Designing a nanobody against the core-binding domain of XerD

The starting design is a 126-residue nanobody set against a largely helical face of the core-binding domain of XerD, a tyrosine recombinase from Agrobacterium fabrum. All structures and binding outcomes here are computational estimates, and none has been measured.

Target sequence: GRDGARLESFLEMMSAERGAAANTLSSYEHDLADLREFLGRRGQSLTEAQTPDLSAYLTHLAAQGFAATSQARRLSSMRQFYRFLY

Starting design: EVQLLESGGGEVQPGGSLRLSCAASGFTVSTAVMSWYRQAPGKQREWVSTIDPEGSTYYAESVKGRFTISRDNAKNTLYLQMSSLRAEDTAVYYCAALVIESYGGRIVAAGIYKYWGQGTLVTVKP

The two are predicted to dock like this:
């Protein structure tokens, strides 16, 4: 769907234009798939998500007890993806 | 410039109470995901509590029923009311903000930021 196409385009851009390593691309894909699944439970897509949807995801990340470095990586993936979209 | 300034830490007897404050500037607390974390000596920083923009509150299992997160939007300040304090609550407590910038209701690129305060020490005496 639209999310799949946009995610694929993002990963292609990061690989081709930014020279991202395979491990980095895998991390982006993993992190954004988690976000996509969360948003899907709220009836939203990656591309249609609004500020309340992302706030809910960030609250979810905070509540899961992830190490600070894992949270930082996920935030970086989100920032890069939404930068690509807009 | 975003700043988060914690205060209210100190020494307290077991069973006692403290209220921590986090004065925020550079953004509006009611639009951010605001959290408290803590770090005891030799341990990883752990999540304590969160309040979201809609006002819903969330707590780590270890503090449920003893801690209450709140905010005062007029003072742009986050609070943590702690009661029934125990030795294991001894830690440096940090305020954190997850801020999403938007324009016209759309998320602005590079507008998702996490900010940390400097921390305030809470010591629960033996």
């Amino acid at each position: 769907g639209r999310d799949g196409a946009r995610l694929e385009s993002f990963l292609e851009m990061m690989s081709a234009e930014r020279g991202a390593a395979a491990n980095t691309l895998s991390s982006y894909e993993h992190d954004l798939a988690d976000l996509r699944e969360f948003l899907g439970r709220r009836g939203q897509s990656l591309t249609e998500a609004q500020t309340p949807d992302l706030s809910a995801y960030l609250t979810h990340l905070a509540a899961q007890g992830f190490a600070a470095t894992s949270q930082a990586r996920r935030l970086s993936s989100m920032r890069q993806f939404y930068r690509f979209l807009y | 410039e975003v700043q988060l300034l914690e205060s209210g830490g100190g020494e307290v007897q077991p069973g006692g109470s403290l209220r921590l404050s986090c004065a925020a500037s550079g953004f509006t607390v009611s639009t951010a995901v605001m959290s408290w974390y803590r770090q005891a000596p030799g341990k990883q920083r752990e999540w304590v509590s969160t309040i979201d923009p809609e006002g819903s509150t969330y707590y780590a299992e270890s503090v449920k029923g003893r801690f209450t997160i709140s905010r005062d939007n007029a003072k742009n300040t986050l609070y943590l009311q702690m009661s029934s304090l125990r030795a294991e609550d001894t830690a440096v407590y940090y305020c954190a903000a997850l801020v999403i910038e938007s324009y016209g209701g759309r998320i602005v690129a590079a507008g998702i930021y996490k900010y940390w305060g400097q921390g305030t020490l809470v010591t629960v005496k033996p």

Numbering is sequential along each chain and follows no antibody scheme. The binder's CDR3 lays Leu98, Ile100, Ile107 and Ile112 over a patch that includes target Leu54, Leu58 and Met78. Binder Val33 in CDR1 and Pro53 and Tyr58 in CDR2 cover target Ser55 and Thr59. From the framework, Trp47 rests on target Ala62 and Ala63, and Tyr37 hydrogen bonds to target Gln71. Each candidate is made from, and compared with, the best design so far, called the parent sequence.

The first candidate changes alanine 109 to aspartate in CDR3, where the alanine rests against target Arg83. Predicted binding is about the same, and the parent sequence stays. The aspartate forms a salt bridge with that arginine, but the cost of stripping water from the charges may cancel the gain.

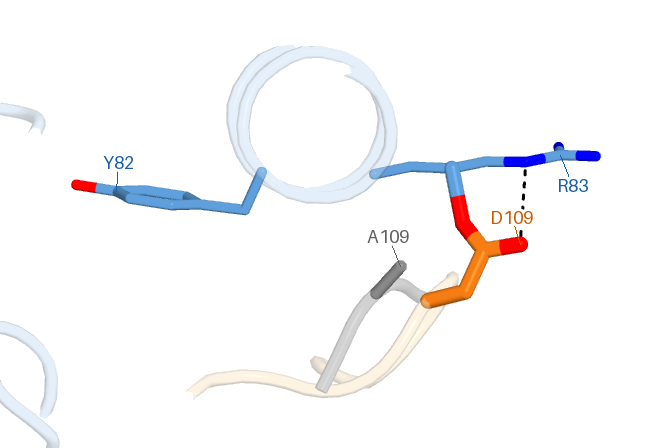
Alanine 109 to aspartate near target Tyr82 and Arg83, with the old side chain gray, the new one orange and target residues blue. Throughout, dashed lines are the polar contacts of just the one model drawn; the discussion ignores those that don't recur across predictions.

Two CDR3 mutations come together, valine 108 to tyrosine and lysine 114 to leucine. The valine has no steady contact, while the lysine hydrogen bonds to target Gln71. This candidate is expected to be a stronger binder and becomes the parent sequence. Tyr108 grazes target Tyr86, and Leu114 settles against target Leu75. The leucine pairing plausibly helps by burying nonpolar surface, though neither mutation is tested alone.

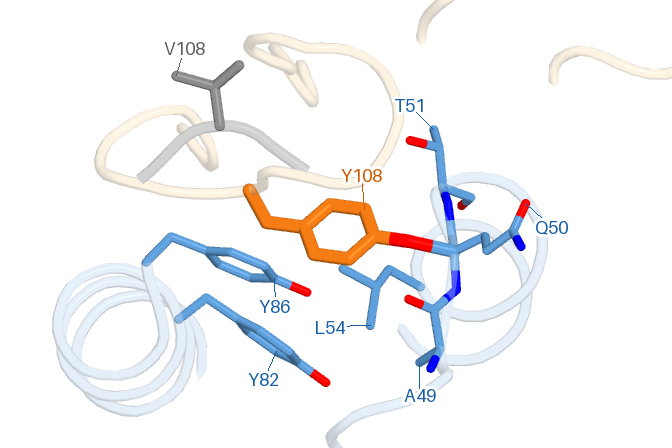
Valine 108 to tyrosine, with target residues including Tyr82 and Tyr86.

Changing leucine 98 to glycine removes a CDR3 side chain that touches target Leu58 and Leu75. A much stronger binder is expected, and the mutation is carried forward. Gly98 hardly reaches target Leu58, but binder Val33 gains contact with that leucine and with target Thr59. The bulky side chain may have been holding the neighboring surfaces apart.

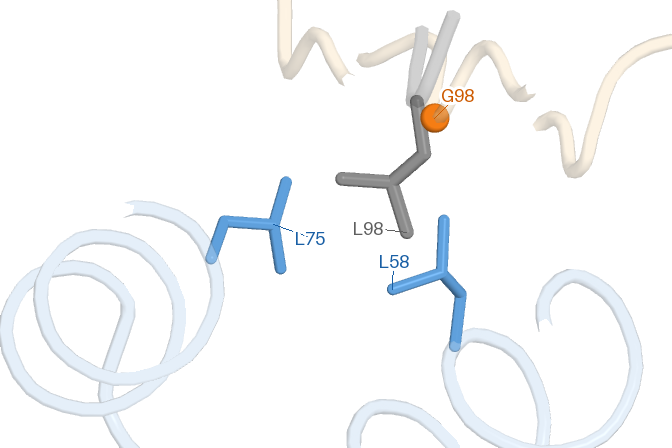
Leucine 98 to glycine beside target Leu58 and Leu75.

The next candidate combines glycine 98 to isoleucine with isoleucine 100 to threonine. The glycine only brushes target Leu58, whereas Ile100 lies across target Thr51, Leu54 and Leu58. It is expected to be a much weaker binder and is dropped. Ile98 meets target Leu58, but Thr100 merely grazes target Thr51, and binder Val33 loses its recent gains. Renewed crowding and lost hydrophobic contact could both contribute.

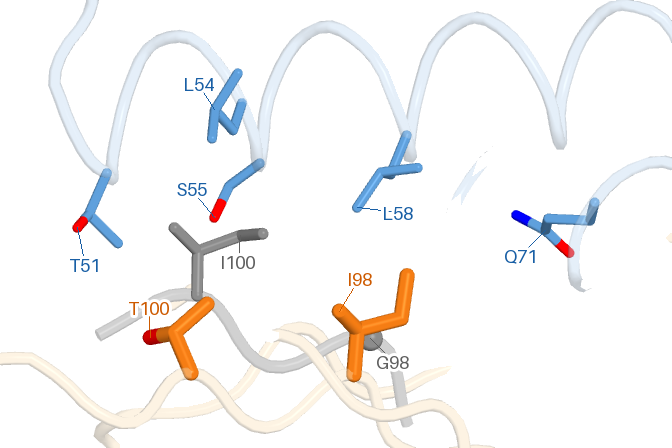
Isoleucine 100 to threonine and glycine 98 to isoleucine near target Thr51, Leu54 and Leu58.

Tyrosine 58 to histidine in CDR2 is paired with tyrosine 108 to asparagine in CDR3. The first tyrosine leans on target Thr59, and the second has no steady partner here. Expected binding is essentially unchanged, so neither is kept. His58 still meets target Thr59 and Asn108 remains free, suggesting that another flat ring can serve at binder position 58.

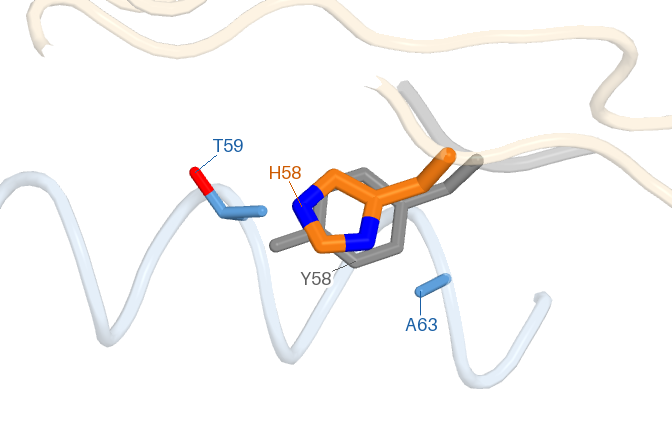
Tyrosine 58 to histidine beside target Thr59 and Ala63.

Isoleucine 100 to glutamine puts a polar amide where the binder covers target Thr51, Leu54 and Leu58. The expectation is a much weaker binder, and the parent sequence stands. Gln100 keeps only the threonine contact, and several other binder contacts shift. This single mutation points to the importance of Ile100, probably because the two target leucines need a nonpolar partner.

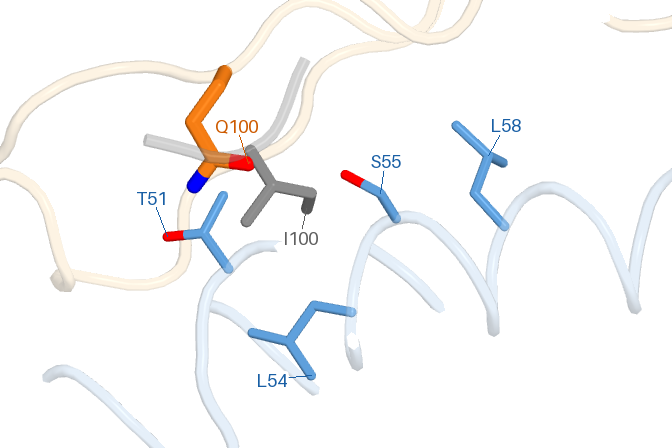
Isoleucine 100 to glutamine among target Thr51, Leu54, Ser55 and Leu58.

Another candidate joins aspartate 52 to glycine, at a CDR2 site just touching target Thr59, with isoleucine 100 to asparagine, over the same threonine and leucines. It is expected to be a much weaker binder and is set aside. Gly52 has no steady contact. Asn100 hydrogen bonds to target Thr51 but leaves both leucines, and binder Ile107 loses contacts too. The new bond apparently cannot replace hydrophobic packing, although the glycine may share the blame.

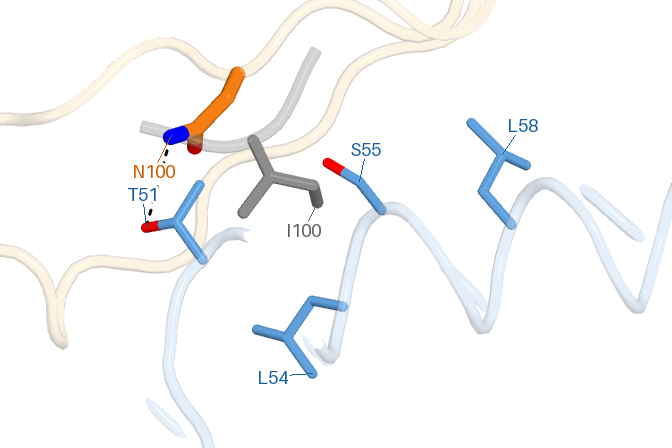
Isoleucine 100 to asparagine among target Thr51, Leu54, Ser55 and Leu58.

In CDR1, serine 35 to tryptophan enlarges a residue that scarcely reaches target Ala62. A weaker binder is expected, so serine stays. The tryptophan presses on target Leu58, Ala62 and Gln71, while binder Val33 loses target Thr59. The large ring may act as a wedge despite its added contacts.

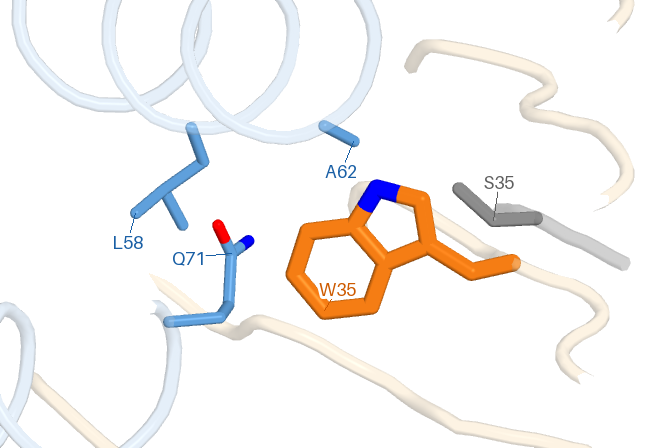
Serine 35 to tryptophan near target Leu58, Ala62 and Gln71.

Alanine 109 to aspartate returns alongside leucine 114 to tyrosine. The alanine sits against target Arg83, and the leucine now lightly touches target Gln71 and Leu75. The pair is expected to make a weaker binder and is not kept. Asp109 meets target Tyr86 and forms no salt bridge this time, while Tyr114 hydrogen bonds to target Gln71 and rests on Leu75. These contacts do not explain the decline.

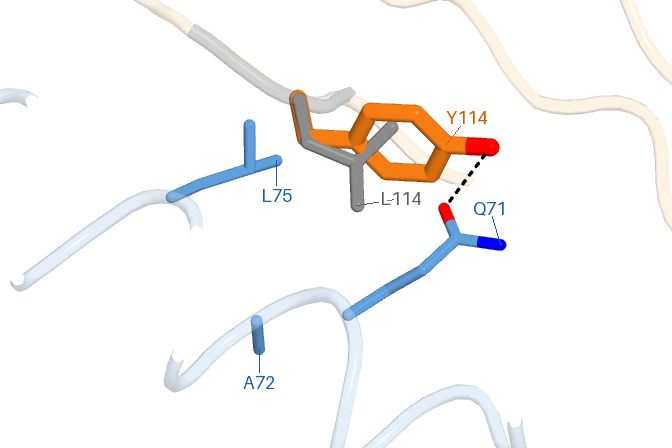
Leucine 114 to tyrosine beside target Gln71, Ala72 and Leu75.

Tyrosine 108 to valine and leucine 114 to lysine restore two starting residues. The tyrosine lacks a steady contact, and the leucine skims target Gln71 and Leu75. This candidate is expected to be a much weaker binder and is discarded. It cannot be placed reliably on the target, so its contacts are unknown. Since position 108 tolerated asparagine earlier, the lysine is the likelier cause, though it is not isolated.

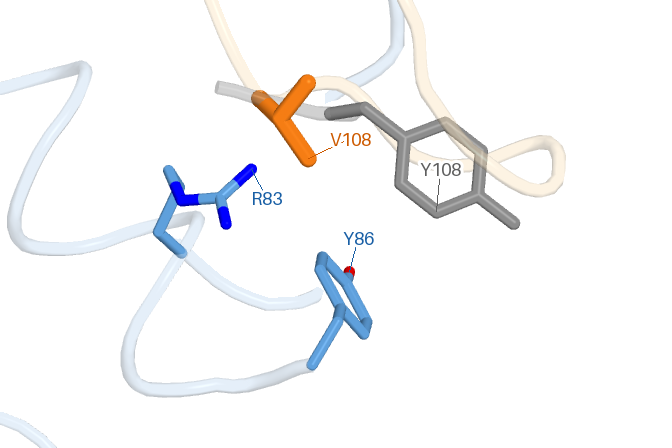
Tyrosine 108 to valine, with target Arg83 and Tyr86.

Within CDR3, serine 102 to proline accompanies isoleucine 107 to lysine. The serine hydrogen bonds to target Thr51, and the isoleucine contacts target Gln50, Thr51, Leu54 and Tyr82. The result is expected to be a stronger binder and becomes the parent sequence. Pro102 only grazes target Thr51, as Lys107 does target Thr47 and Ala49. However, binder Ile100 gains target Ser55 and binder Ile112 gains target Leu58, so the benefit may come from a resettling of the loop.

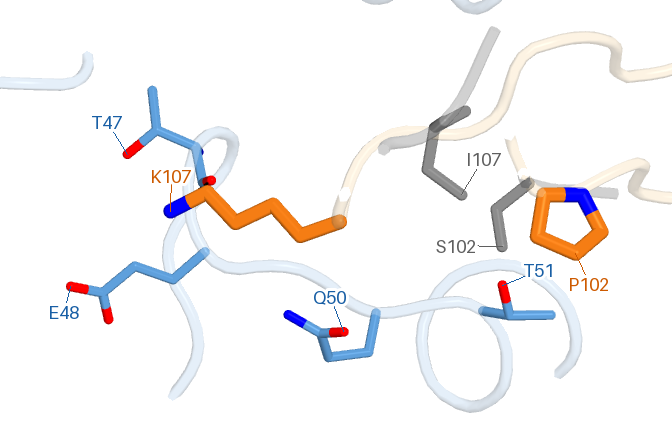
Isoleucine 107 to lysine and serine 102 to proline near target Thr47, Gln50 and Thr51, with the old binder laid onto the new pose.

Glycine 98 to aspartate adds a charge where the binder just brushes target Leu58. This is expected to give a weaker binder, and glycine is retained. Asp98 lies against that leucine, and binder Trp116 loses target Ala68. A carboxylate is a poor partner for leucine, and the result also fits the idea that this site has little room.

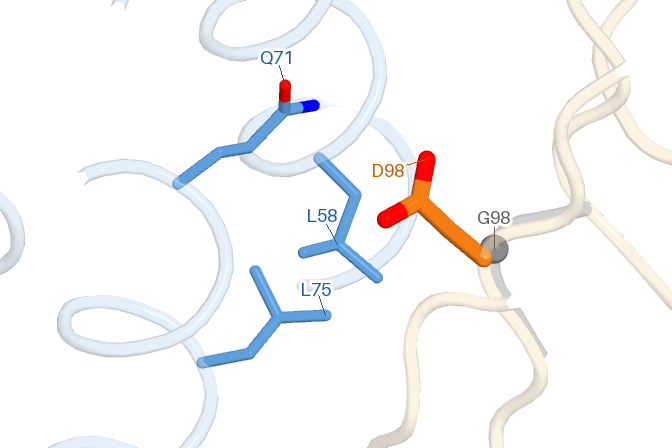
Glycine 98 to aspartate near target Leu58, Gln71 and Leu75.

Next come aspartate 52 to histidine in CDR2 and arginine 106 to valine in CDR3. The aspartate lightly touches target Thr59, and the arginine has no steady partner. A weaker binder is expected, and both are dropped. His52 meets target Ser55 and hydrogen bonds to Thr59, while Val106 skims target Ala49, Gln50 and Thr51. Binder Val33 loses target Thr59, and binder Pro53 and Ile100 lose target Ser55, so the histidine may displace useful neighbors.

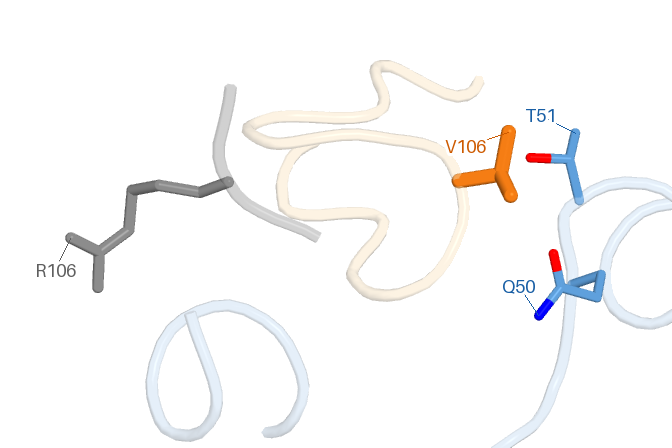
Arginine 106 to valine near target Gln50 and Thr51, with the old binder laid onto the new pose.

Lysine 107 to alanine is tried with tyrosine 108 to leucine. The lysine grazes target Thr47 and Ala49, and the tyrosine by now rests on target Leu85 and Tyr86. Predicted binding is comparable, leaving the parent sequence in place. Ala107 takes up target Tyr86 while Leu108 brushes target Thr51 and Leu54, which suggests that this stretch can trade one set of contacts for another.

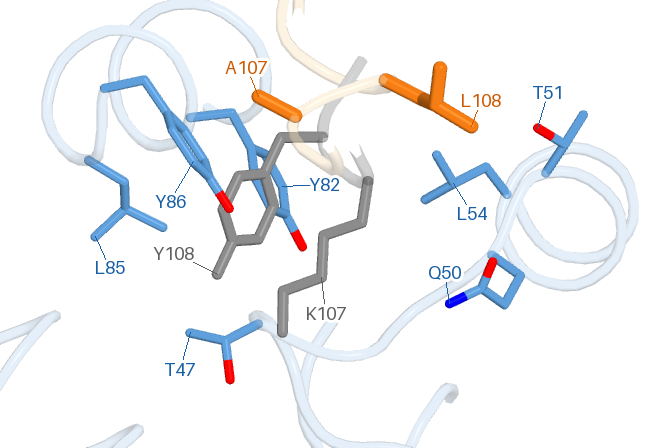
Tyrosine 108 to leucine and lysine 107 to alanine, with target residues including Thr51, Leu54, Leu85 and Tyr86.

Tyrosine 108 to arginine, on its own, replaces the ring lying on target Leu85 and Tyr86. The candidate is expected to be a weaker binder, so tyrosine stays. Arg108 keeps only target Tyr86, to which binder Ala109 adds a backbone hydrogen bond. The charged side chain probably suits this largely nonpolar patch less well.

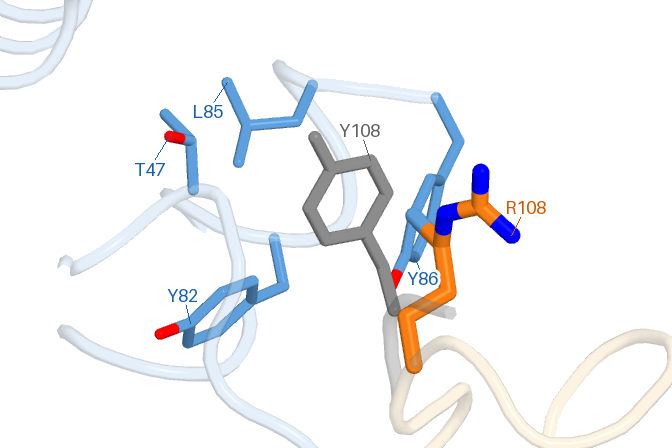
Tyrosine 108 to arginine near target Tyr82, Leu85 and Tyr86.

Isoleucine 112 to tryptophan alters a CDR3 residue nestled among target Leu58, Leu75, Met78 and Arg79, with a backbone hydrogen bond to the arginine. A much weaker binder is expected, and the mutation is rejected. Trp112 retains all these contacts and adds target Leu54 and Tyr82. The contacts alone do not explain the loss, but the ring may be too large to fit without strain.

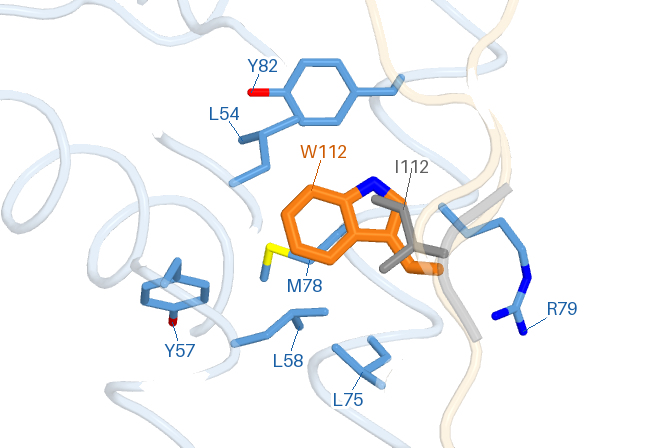
Isoleucine 112 to tryptophan among target residues including Leu58, Leu75, Met78 and Arg79.

Tyrosine 113 to phenylalanine is combined with leucine 114 to tyrosine. Tyr113 lies along target Arg79 and hydrogen bonds to Arg83, while Leu114 rests on target Gln71. The combination is expected to be a weaker binder and is left behind. Phe113, lacking the hydroxyl, has no steady contact. Tyr114 meets target Leu75, while binder Ile112 loses target Leu58 and Leu75. Either the missing bond or the bulkier residue at 114 could be responsible.

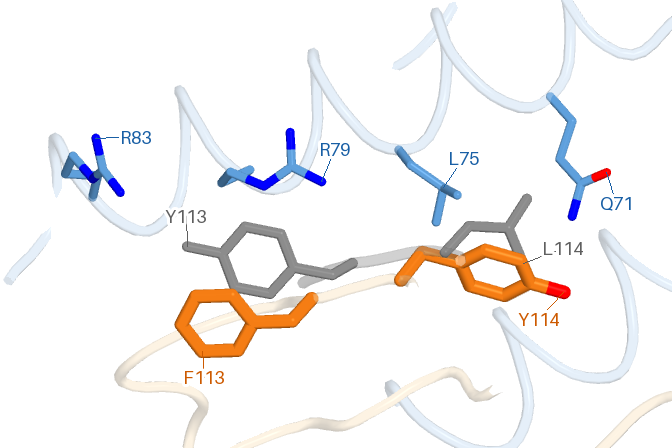
Leucine 114 to tyrosine and tyrosine 113 to phenylalanine near target Gln71, Leu75, Arg79 and Arg83.

Aspartate 52 to threonine and lysine 107 to threonine change residues with only glancing contacts, the first to target Thr59 and the second to target Thr47 and Ala49. The expectation is a weaker binder, and neither is adopted. Thr52 keeps its light touch, and Thr107 has no steady partner. Such small contact changes leave the cause unclear.

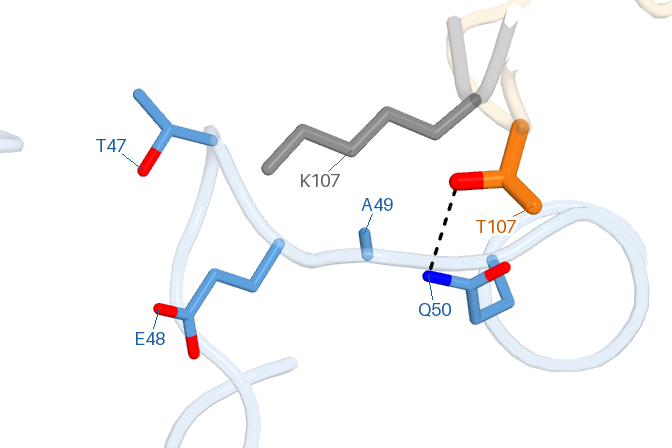
Lysine 107 to threonine near target Thr47, Glu48, Ala49 and Gln50.

Proline 102 to arginine replaces a CDR3 residue that just reaches target Thr51. This candidate is expected to be a stronger binder and becomes the parent sequence. Arg102 only brushes target Gln50, but binder Ala110 gains target Tyr82 and Arg83, while binder Ile112 gives up target Leu58. Removing the proline's backbone constraint may let the loop sit more comfortably.

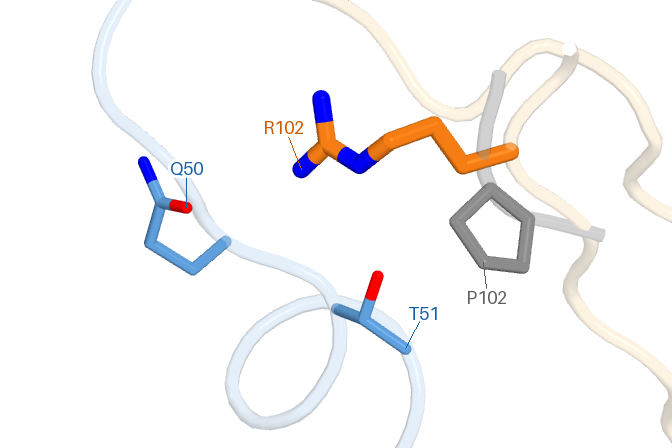
Proline 102 to arginine beside target Gln50 and Thr51.

That candidate is the best overall and is expected to be a much stronger binder than the starting design. It carries leucine 98 to glycine, serine 102 to arginine, isoleucine 107 to lysine, valine 108 to tyrosine and lysine 114 to leucine.

Final design: EVQLLESGGGEVQPGGSLRLSCAASGFTVSTAVMSWYRQAPGKQREWVSTIDPEGSTYYAESVKGRFTISRDNAKNTLYLQMSSLRAEDTAVYYCAAGVIERYGGRKYAAGIYLYWGQGTLVTVKP

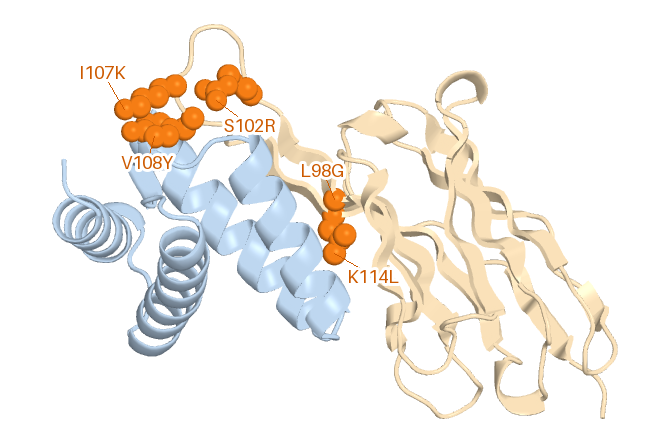
The final complex, with the target pale blue, the binder pale orange and side chains that differ from the start as orange spheres.

Against this target, the predictions favor medium-sized hydrophobic side chains at the heart of CDR3: Ile100 over target Leu54 and Leu58, and Ile112 against target Leu75 and Met78. They favor glycine at binder position 98 and a small residue at 35, apparently so that binder Val33 can lie close to the helix. Around this core, binder Trp47 covers target Ala62 and Ala63, binder Tyr37 and Tyr113 hydrogen bond to target Gln71 and Arg83 respectively, and binder Tyr108 reaches target Tyr82 and Leu85. Arginine is preferred to proline at binder position 102, while support for Lys107 and Leu114 comes only from paired mutations.

The predictions disfavor polar residues at binder position 100, tryptophan at 35 or 112, bulk or charge at 98, and arginine at 108. Added contacts alone are a poor guide, since the favored changes often seem to work by letting neighboring residues fit better.